Target, the small ribosomal subunit protein bS18 of Dictyoglomus turgidum: MSNEKASTKAPKFAYPSKKKYCIFCSEKIDYIDYKNVERLKRFMTEKGKIIPRRISGNCARHQRQLSTAIKRARYMALLPYVVK

Starting binder, a nanobody (VHH) of 120 residues: QVQLQESGGGLVQAGGSLRLSCAASGSFYFLKDMGWYRQAPGKQRELVAAIVNINIKYYANSVKGRFTISRDNAANTVYLQMNSLKPEDTAVYYCNVEVYGEDESKQDYWGQGTQVTVSS

Computed backbone of the complex, before any changes:
């Protein structure tokens, strides 16, 4: 009896790529609070870099607010600076 | 490279609950997407739940309302809370992640799988 297991890749979930695909816009967030470190960490690499818009999908306005919030959090010692 | 460690599987009676964990470790630029797949004996691997584009959650119709996916970015860990388990949920559950490597190339990784067995 042949017991061959079909090994097929599961289809990857594809999500829409849209010009205004910004999670902050979709959640109607007007202000990005630098004290909400858990939210800010979602947009940082393991080495502490801020992820770029092409990866996050943030709009230009929210990306600017995010960068400002992360920089403030770093200054207040709530988040790390970039690790080399 | 990225290593995935799945845990939380096991044997449970119908109606019970399990919580799967998948921790990503290693060197990568950004962990973008993560999901759980399952494969029962003699069947094709199917997508169960995923978090895509940072915060968009997807669930297969067969698990909606019973399963919840979540992530802890500080620990690079994804969780699958499985409630109201049924015998048809019996399968090997695999974690899959999509990362950007240090060169910002897109890369896929799979865990080794964890067995979930639901007895009636």
């Amino acid at each position: 009896m042949s017991n061959e297991k079909a090994s097929t890749k599961a289809p990857k979930f594809a999500y829409p790529s849209k010009k205004k695909y910004c999670i902050f816009c979709s959640e109607k967030i007007d202000y990005i609070d630098y004290k909400n470190v858990e939210r800010l960490k979602r947009f940082m690499t393991e080495k502490g870099k801020i992820i770029p818009r092409r990866i996050s999908g943030n709009c230009a306005r929210h990306q600017r607010q995010l960068s400002t919030a992360i920089k403030r959090a770093r200054y207040m010692a709530l988040l790390p600076y970039v690790v080399k | 490279q990225v290593q995935l460690q799945e845990s939380g599987g096991g044997l449970v009676q119908a109606g019970g609950s399990l919580r799967l964990s998948c921790a990503a470790s290693g060197s990568f630029y950004f962990l973008k997407d993560m999901g759980w797949y399952r494969q029962a004996p003699g069947k094709q691997r199917e997508l169960v739940a995923a978090i895509v584009n940072i915060n968009i959650k997807y669930y297969a119709n067969s698990v909606k309302g019973r399963f919840t996916i979540s992530r802890d970015n500080a620990a690079n860990t994804v969780y699958l809370q499985m409630n109201s388990l049924k015998p048809e949920d019996t399968a090997v559950y695999y974690c899959n992640v999509e990362v950007y490597g240090e060169d910002e190339s897109k890369q896929d990784y799979w865990g080794q799988g964890t067995q979930v067995t639901v007895s009636s």

The site combines a lysine-rich loop, running from target K12 to Y21, with helices and loops that set nonpolar residues such as I23, F43, I51 and I55 among basic ones such as R39, R42 and R54. At the start, the binder's CDR1 covers target T45, I51, P52 and I55, its CDR2 meets target Y15, Y21 and F43, and its CDR3 forms salt bridges with target K12, K47 and R54. Numbering is sequential along each chain and follows no antibody scheme.

Structures and outcomes alike are computed, and none has been checked by experiment. Each candidate is made from, and compared with, the best design so far, called the incumbent.

## Candidate 1: Y29H

Y29H, in CDR1, is predicted to diminish binding and is set aside. The tyrosine rests against target T45, P52 and I55, whereas the histidine variant finds no reliable placement. A smaller, more polar ring probably covers this largely nonpolar patch less well.

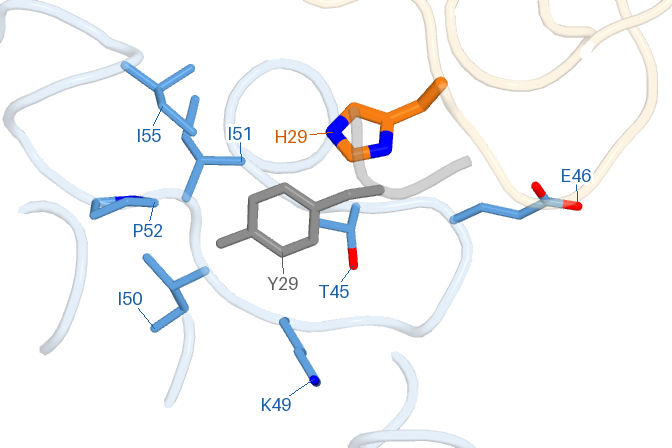
Y29H, laid onto the earlier design's pose near target T45, P52 and I55, with the old side chain gray, the new one orange and target residues blue. The close-ups each come from a single predicted structure, whose polar contacts are dashed; the text goes by what most predictions agree on, which may be fewer bonds.

## Candidate 2: D33W

The CDR1 mutation D33W comes out behind in the prediction and is dropped. The aspartate only grazes target Y15, yet with tryptophan the docking becomes uncertain. That slight contact explains little, though a position so lightly engaged may still lack room for a larger residue.

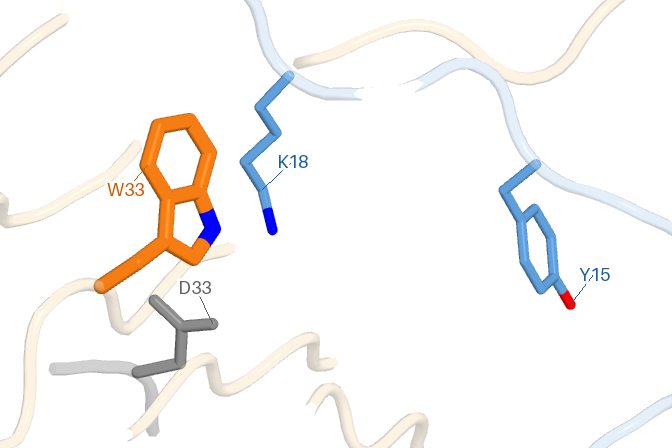
D33W with target Y15 and K18.

## Candidate 3: E102R

E102R, in CDR3, is inferior by the score, so the starting design stays. The glutamate forms a salt bridge with target K47, and the arginine variant has no dependable pose. Reversing the charge presumably turns attraction into repulsion on this basic surface.

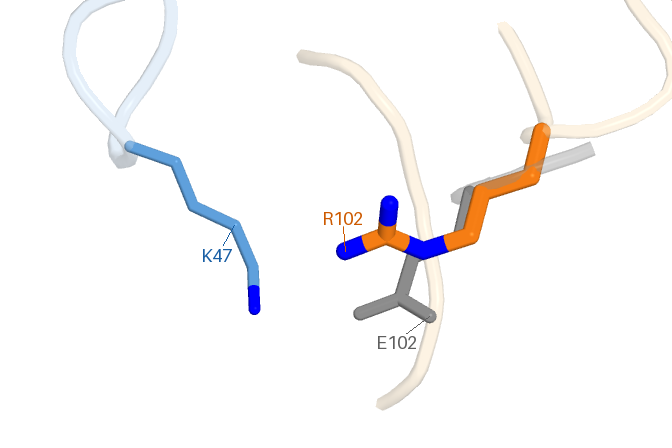
E102R with target K47.

## Candidate 4: I56R and E98D

Together, I56R in CDR2 and E98D in CDR3 are predicted to boost binding, and both pass into the new incumbent. Binder R56 lies against target Y21, as the isoleucine did. E98 had no lasting partner, but D98 forms a salt bridge with target K12. Meanwhile binder Y29 leaves target P52, and binder R45 leaves target A10. The new charge pair is a plausible source of the gain, although the two mutations cannot be separated here.

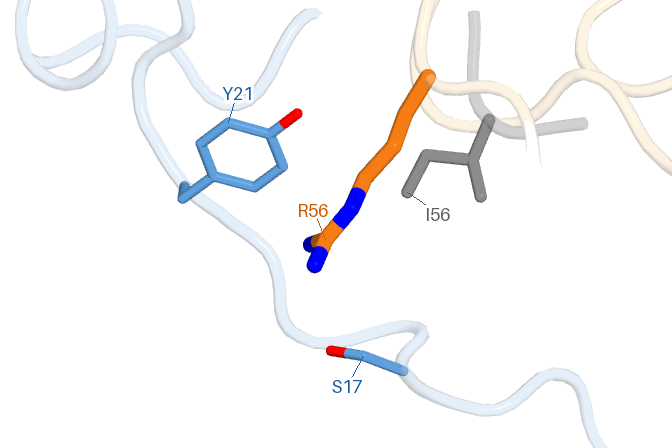
I56R with target S17 and Y21.

## Candidate 5: I54L

With I54L in CDR2, the candidate falls behind in the prediction and is discarded. The isoleucine nestles against target R42 and F43, while the leucine variant cannot be placed with confidence. The two residues have the same size and similar hydrophobicity, which suggests that the position of the branch matters.

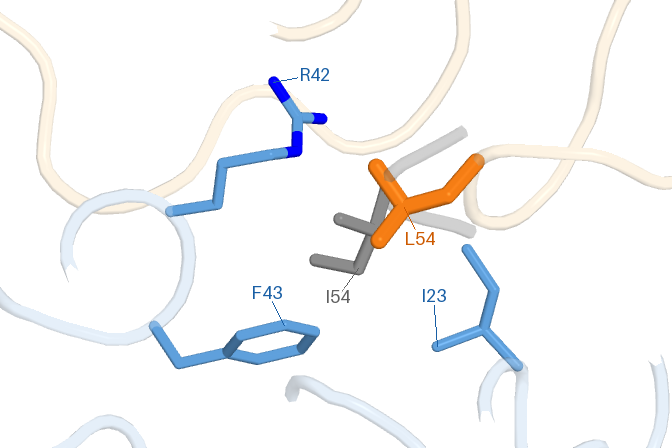
I54L with target I23, R42 and F43.

## Candidate 6: D98S

D98S, in CDR3, is predicted to diminish binding sharply, and the aspartate is retained. Serine cannot form the salt bridge to target K12, and no convincing pose remains. Since the earlier glutamate allowed docking without a steady bridge, negative charge near this lysine-rich loop may matter beyond any single pairing.

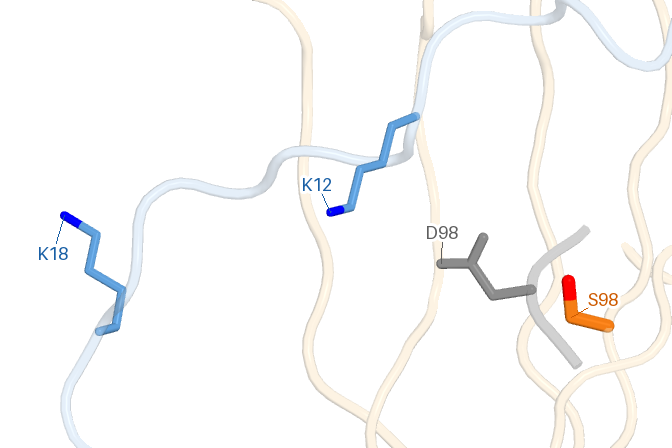
D98S with target K12 and K18.

## Candidate 7: F30Y

F30Y, in CDR1, is superior by the score and is carried forward. Phenylalanine contacts target M44, T45, I51 and I55. Tyrosine keeps the two isoleucines and adds a hydrogen bond to the backbone of target R42, while binder R45 regains target A10. The hydroxyl seems to give the ring a polar anchor while sparing its most hydrophobic contacts.

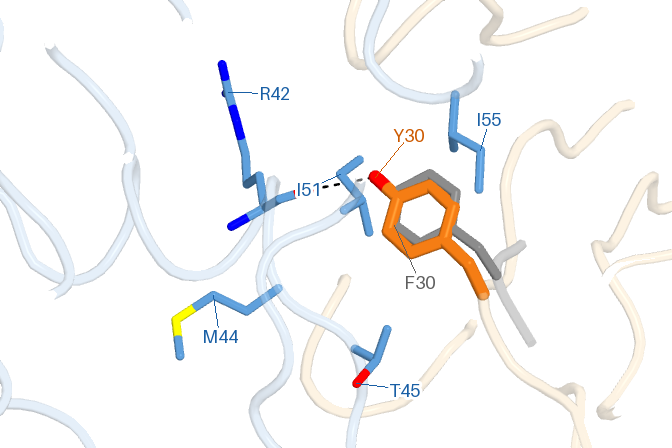
F30Y with target R42, M44, T45, I51 and I55.

## Candidate 8: N53T, R56L, Y58V and Y100F

N53T, R56L and Y58V in CDR2, with Y100F in CDR3, come out behind in the prediction, and none is kept. Binder N53 sits against target Y21, whereas threonine only brushes Y21, I55 and S56. Binder L56, V58 and F100 preserve their respective contacts with target Y21, Y15 and I55, but framework Y37 loses target F13. Looser packing may be the cost, though it cannot be assigned to one mutation.

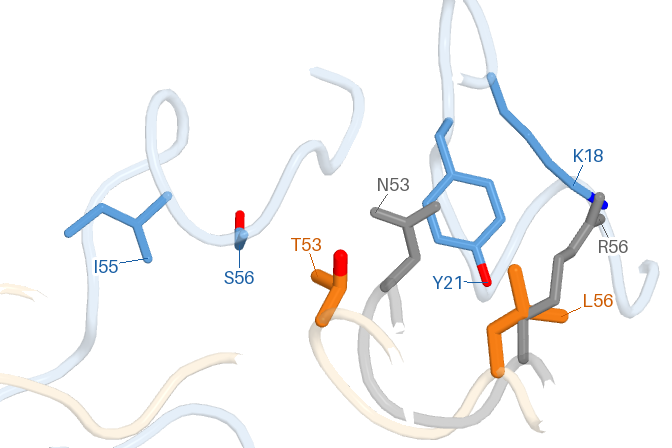
N53T and R56L with target K18, Y21, I55 and S56.

## Candidate 9: E104D

By the score, E104D in CDR3 is far inferior, and the incumbent stands. The glutamate pairs with target R54, while the aspartate variant has no trustworthy placement. The charge is unchanged, so a side chain one carbon shorter may struggle to reach its partner in this pose.

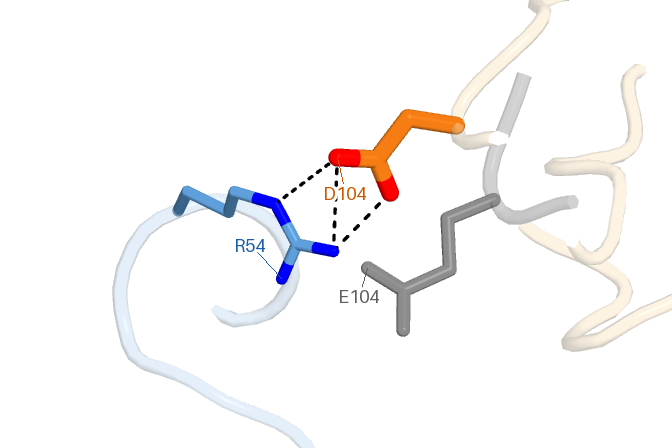
E104D with target R54.

## Candidate 10: K32R

K32R, in CDR1, is predicted to diminish binding and is not adopted. Lysine and arginine alike make only glancing contact with target I55. The binder shifts, however, and its N53 comes away from target Y21. In this setting the larger head group appears to disturb a neighboring contact without earning one of its own.

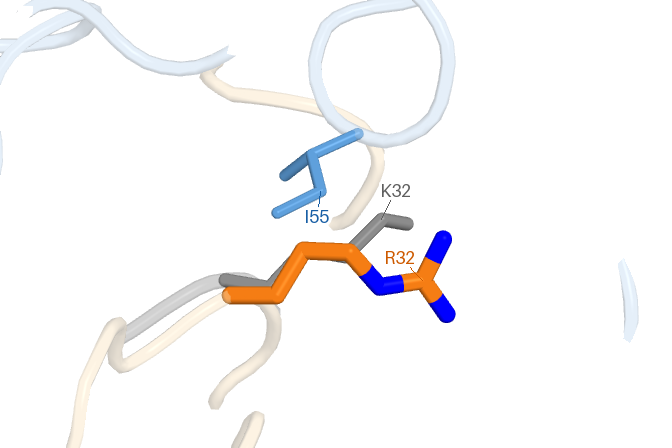
K32R with target I55.

## Candidate 11: I54F and Y58N

The CDR2 pair I54F and Y58N comes out far behind in the prediction and is abandoned. Phenylalanine keeps target R42 but loses F43, and asparagine scarcely reaches target Y15, on which the tyrosine rested. As the binder moves, its N55 gains a hydrogen bond to target S26 and its N76 loses one to target E46. Both mutations weaken contact with an aromatic target residue, so either could be responsible.

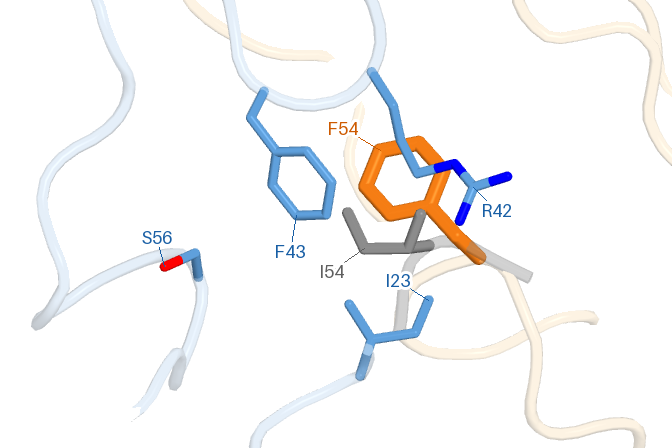
I54F with target I23, R42, F43 and S56.

## Candidate 12: N55L

N55L, in CDR2, is predicted to boost binding, and this candidate becomes the incumbent. Asparagine touches target I23 and hydrogen-bonds to target E27. Leucine gives up that bond but packs against target I23, R39, R42 and F43, whose nonpolar groups and arginine stems plausibly suit a hydrophobic partner. The pose also adjusts, bringing binder Y30 onto target T45, binder I54 onto target S56, and binder N53 into a hydrogen bond with the backbone of target Y21.

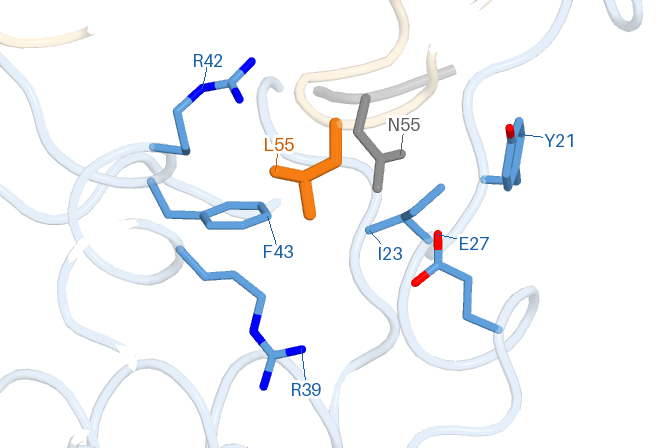
N55L with target Y21, I23, E27, R39, R42 and F43.

## Candidate 13: E104D

Made in the new incumbent, E104D is inferior by the score and is left out. This time aspartate preserves the salt bridge to target R54, so reach alone cannot be the explanation. Binder K32 and N73 gain hydrogen bonds to the backbone of target I55 and K41 respectively, and binder Y58 meets target Y15. Against that, binder F28 loses target E46, and binder N73 loses its bond and packing with target R42. The cost may lie in this wider rearrangement.

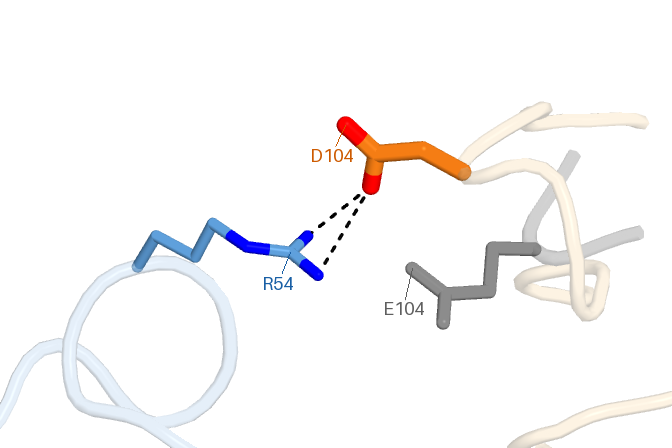
E104D with target R54.

## Candidate 14: L31I

The prediction puts L31I, in CDR1, behind the incumbent, and leucine stays. Neither residue holds a steady contact with the target. Even so, binder N53 loses its bond to the backbone of target Y21, I54 leaves target S56, and L55 leaves target R39. Position 31 may help shape the binder's loops from within.

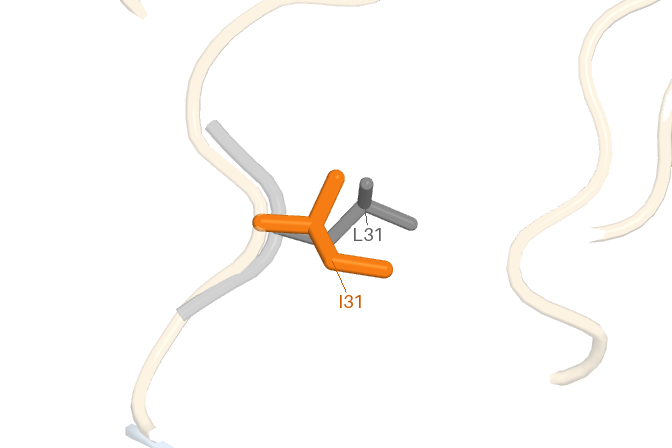
L31I, with no target residue close enough to be drawn.

## Candidate 15: I51Y and Y100L

I51Y in CDR2 and Y100L in CDR3 are jointly predicted to diminish binding, and neither is retained. Binder I51 has no regular target partner, and tyrosine adds only a faint touch on target F13. Leucine at 100 still meets target I55, but binder Y30 loses target T45. These small differences do not reveal which mutation is costly.

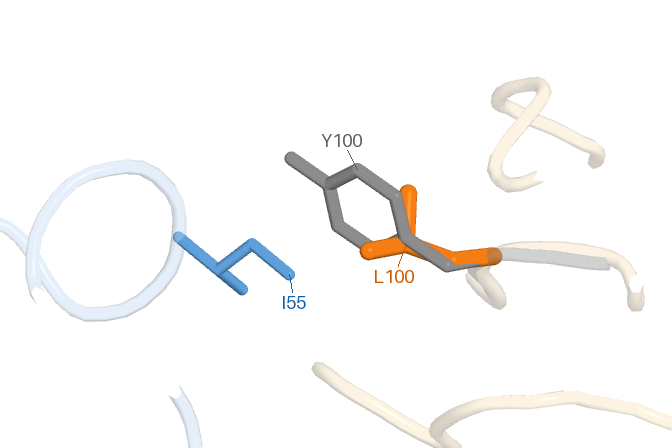
Y100L with target I55.

## Candidate 16: F28Y, K32R, Y58E and E104D

F28Y and K32R in CDR1, Y58E in CDR2 and E104D in CDR3 come out ahead in the prediction, and all four enter the incumbent. Y28 adds a hydrogen bond to target E46, against which phenylalanine only packed. Where lysine grazed target I55, R32 bonds to that residue's backbone and uses its own backbone to bond to target R42. E58 keeps the tyrosine's contact with target P16, and D104 both pairs with and packs against target R54.

The binder also resettles, with L47 reaching target P16, Y100 reaching target K20, and E102 pairing with target K49, while N73 loses its hydrogen bond to target R42. K32R and E104D each fared worse alone, so their effects appear to depend on the surrounding residues and pose. No single mutation can claim the gain.

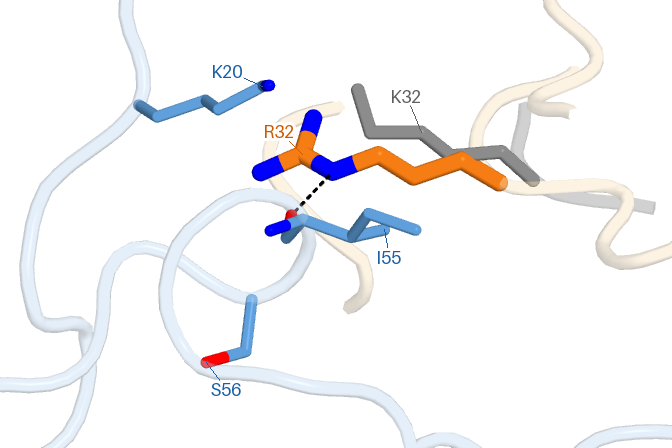
K32R with target K20, I55 and S56.

## Candidate 17: D33E

D33E, in CDR1, is far inferior by the score and is rejected. The aspartate has no persistent target contact, yet glutamate leaves the docking unresolved. Contacts do not explain this, but the similar behavior of tryptophan hints that the position needs a short side chain.

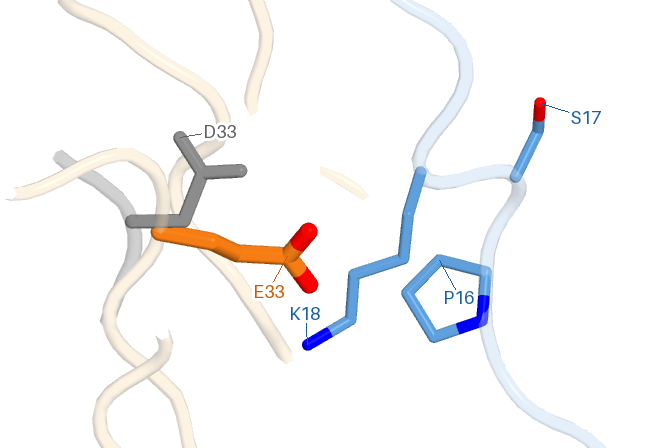
D33E, laid onto the earlier design's pose, with target P16, S17 and K18.

## Candidate 18: G101D

G101D, in CDR3, comes out about level in the prediction, and the incumbent is unchanged. Both residues merely skim target I55. Binder D98 gains packing on target K18, while binder D104 loses its salt bridge to target R54. The added charge finds no partner, and the other changes may roughly cancel.

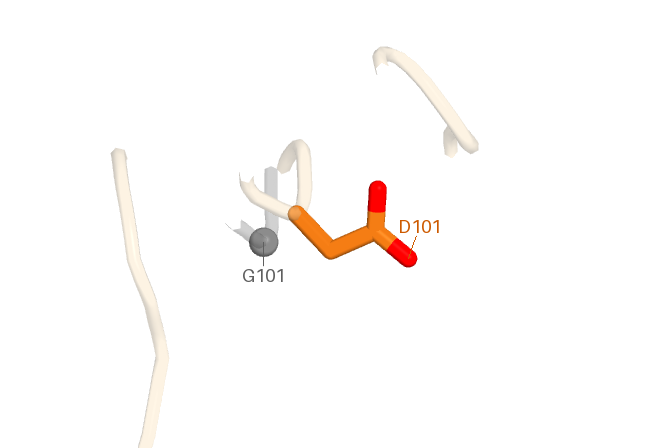
G101D, with no target residue close enough to be drawn.

## Candidate 19: A50G, I54L, N96M and Y100H

A50G and I54L in CDR2, with N96M and Y100H in CDR3, are predicted to diminish binding greatly, and all are discarded. In the incumbent, A50 and N96 lightly touch target P16 and K18 respectively, and Y100 lies on target K20 and I55. Binder I54 packs against target R42, F43 and S56 and bonds to R42 through its backbone. The variant has no credible pose. I54L is a suspect, having unsettled the docking alone, but the others may contribute.

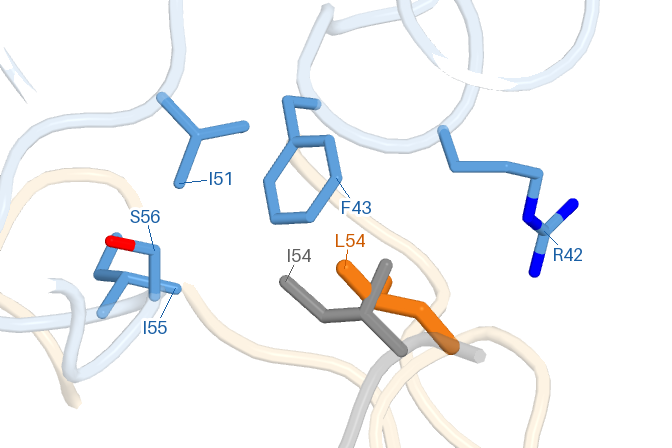
I54L with target R42, F43, I51, I55 and S56.

## What the predictions favor

The best design is candidate 16, which carries F28Y, F30Y, K32R, N55L, I56R, Y58E, E98D and E104D. It is far superior to the start by the score, and its interface is predicted with moderate confidence.

Final sequence: QVQLQESGGGLVQAGGSLRLSCAASGSYYYLRDMGWYRQAPGKQRELVAAIVNILRKEYANSVKGRFTISRDNAANTVYLQMNSLKPEDTAVYYCNVDVYGEDDSKQDYWGQGTQVTVSS

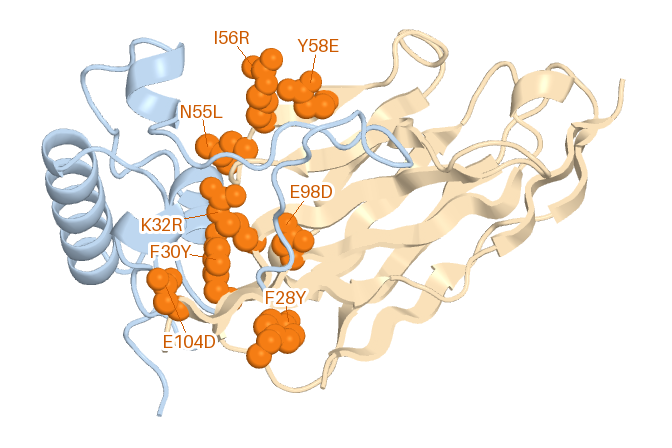
The whole final complex, with the target pale blue, the binder pale orange and the side chains that differ from the start as orange spheres.

The predictions favor a binder that covers the target's nonpolar patches with well-fitted side chains. In CDR1, Y29 and Y30 share target T45 and I55, and tyrosines at 28 and 30 add hydrogen bonds to target E46 and the backbone of R42. In CDR2, isoleucine at 54 and leucine at 55 suit the surface around target R42 and F43, with N53 holding Y21. Framework Y37 and W110 cover target F13 and Y15, and CDR3's Y100 spans target K20 and I55.

Around these contacts, the predictions favor acids at binder positions 98, 102 and 104, which in the final pose pair with target K18, K49 and R54. An extra acid without a partner, as at 101, brings no evident gain. They argue against removing the charge at 98, reversing it at 102, placing histidine at 29, enlarging D33, or reshaping L31 or I54. Arginine at 32 and aspartate at 104 are supported only in combination with the mutations that accompanied them, so even conservative changes need to be judged in the design that will carry them.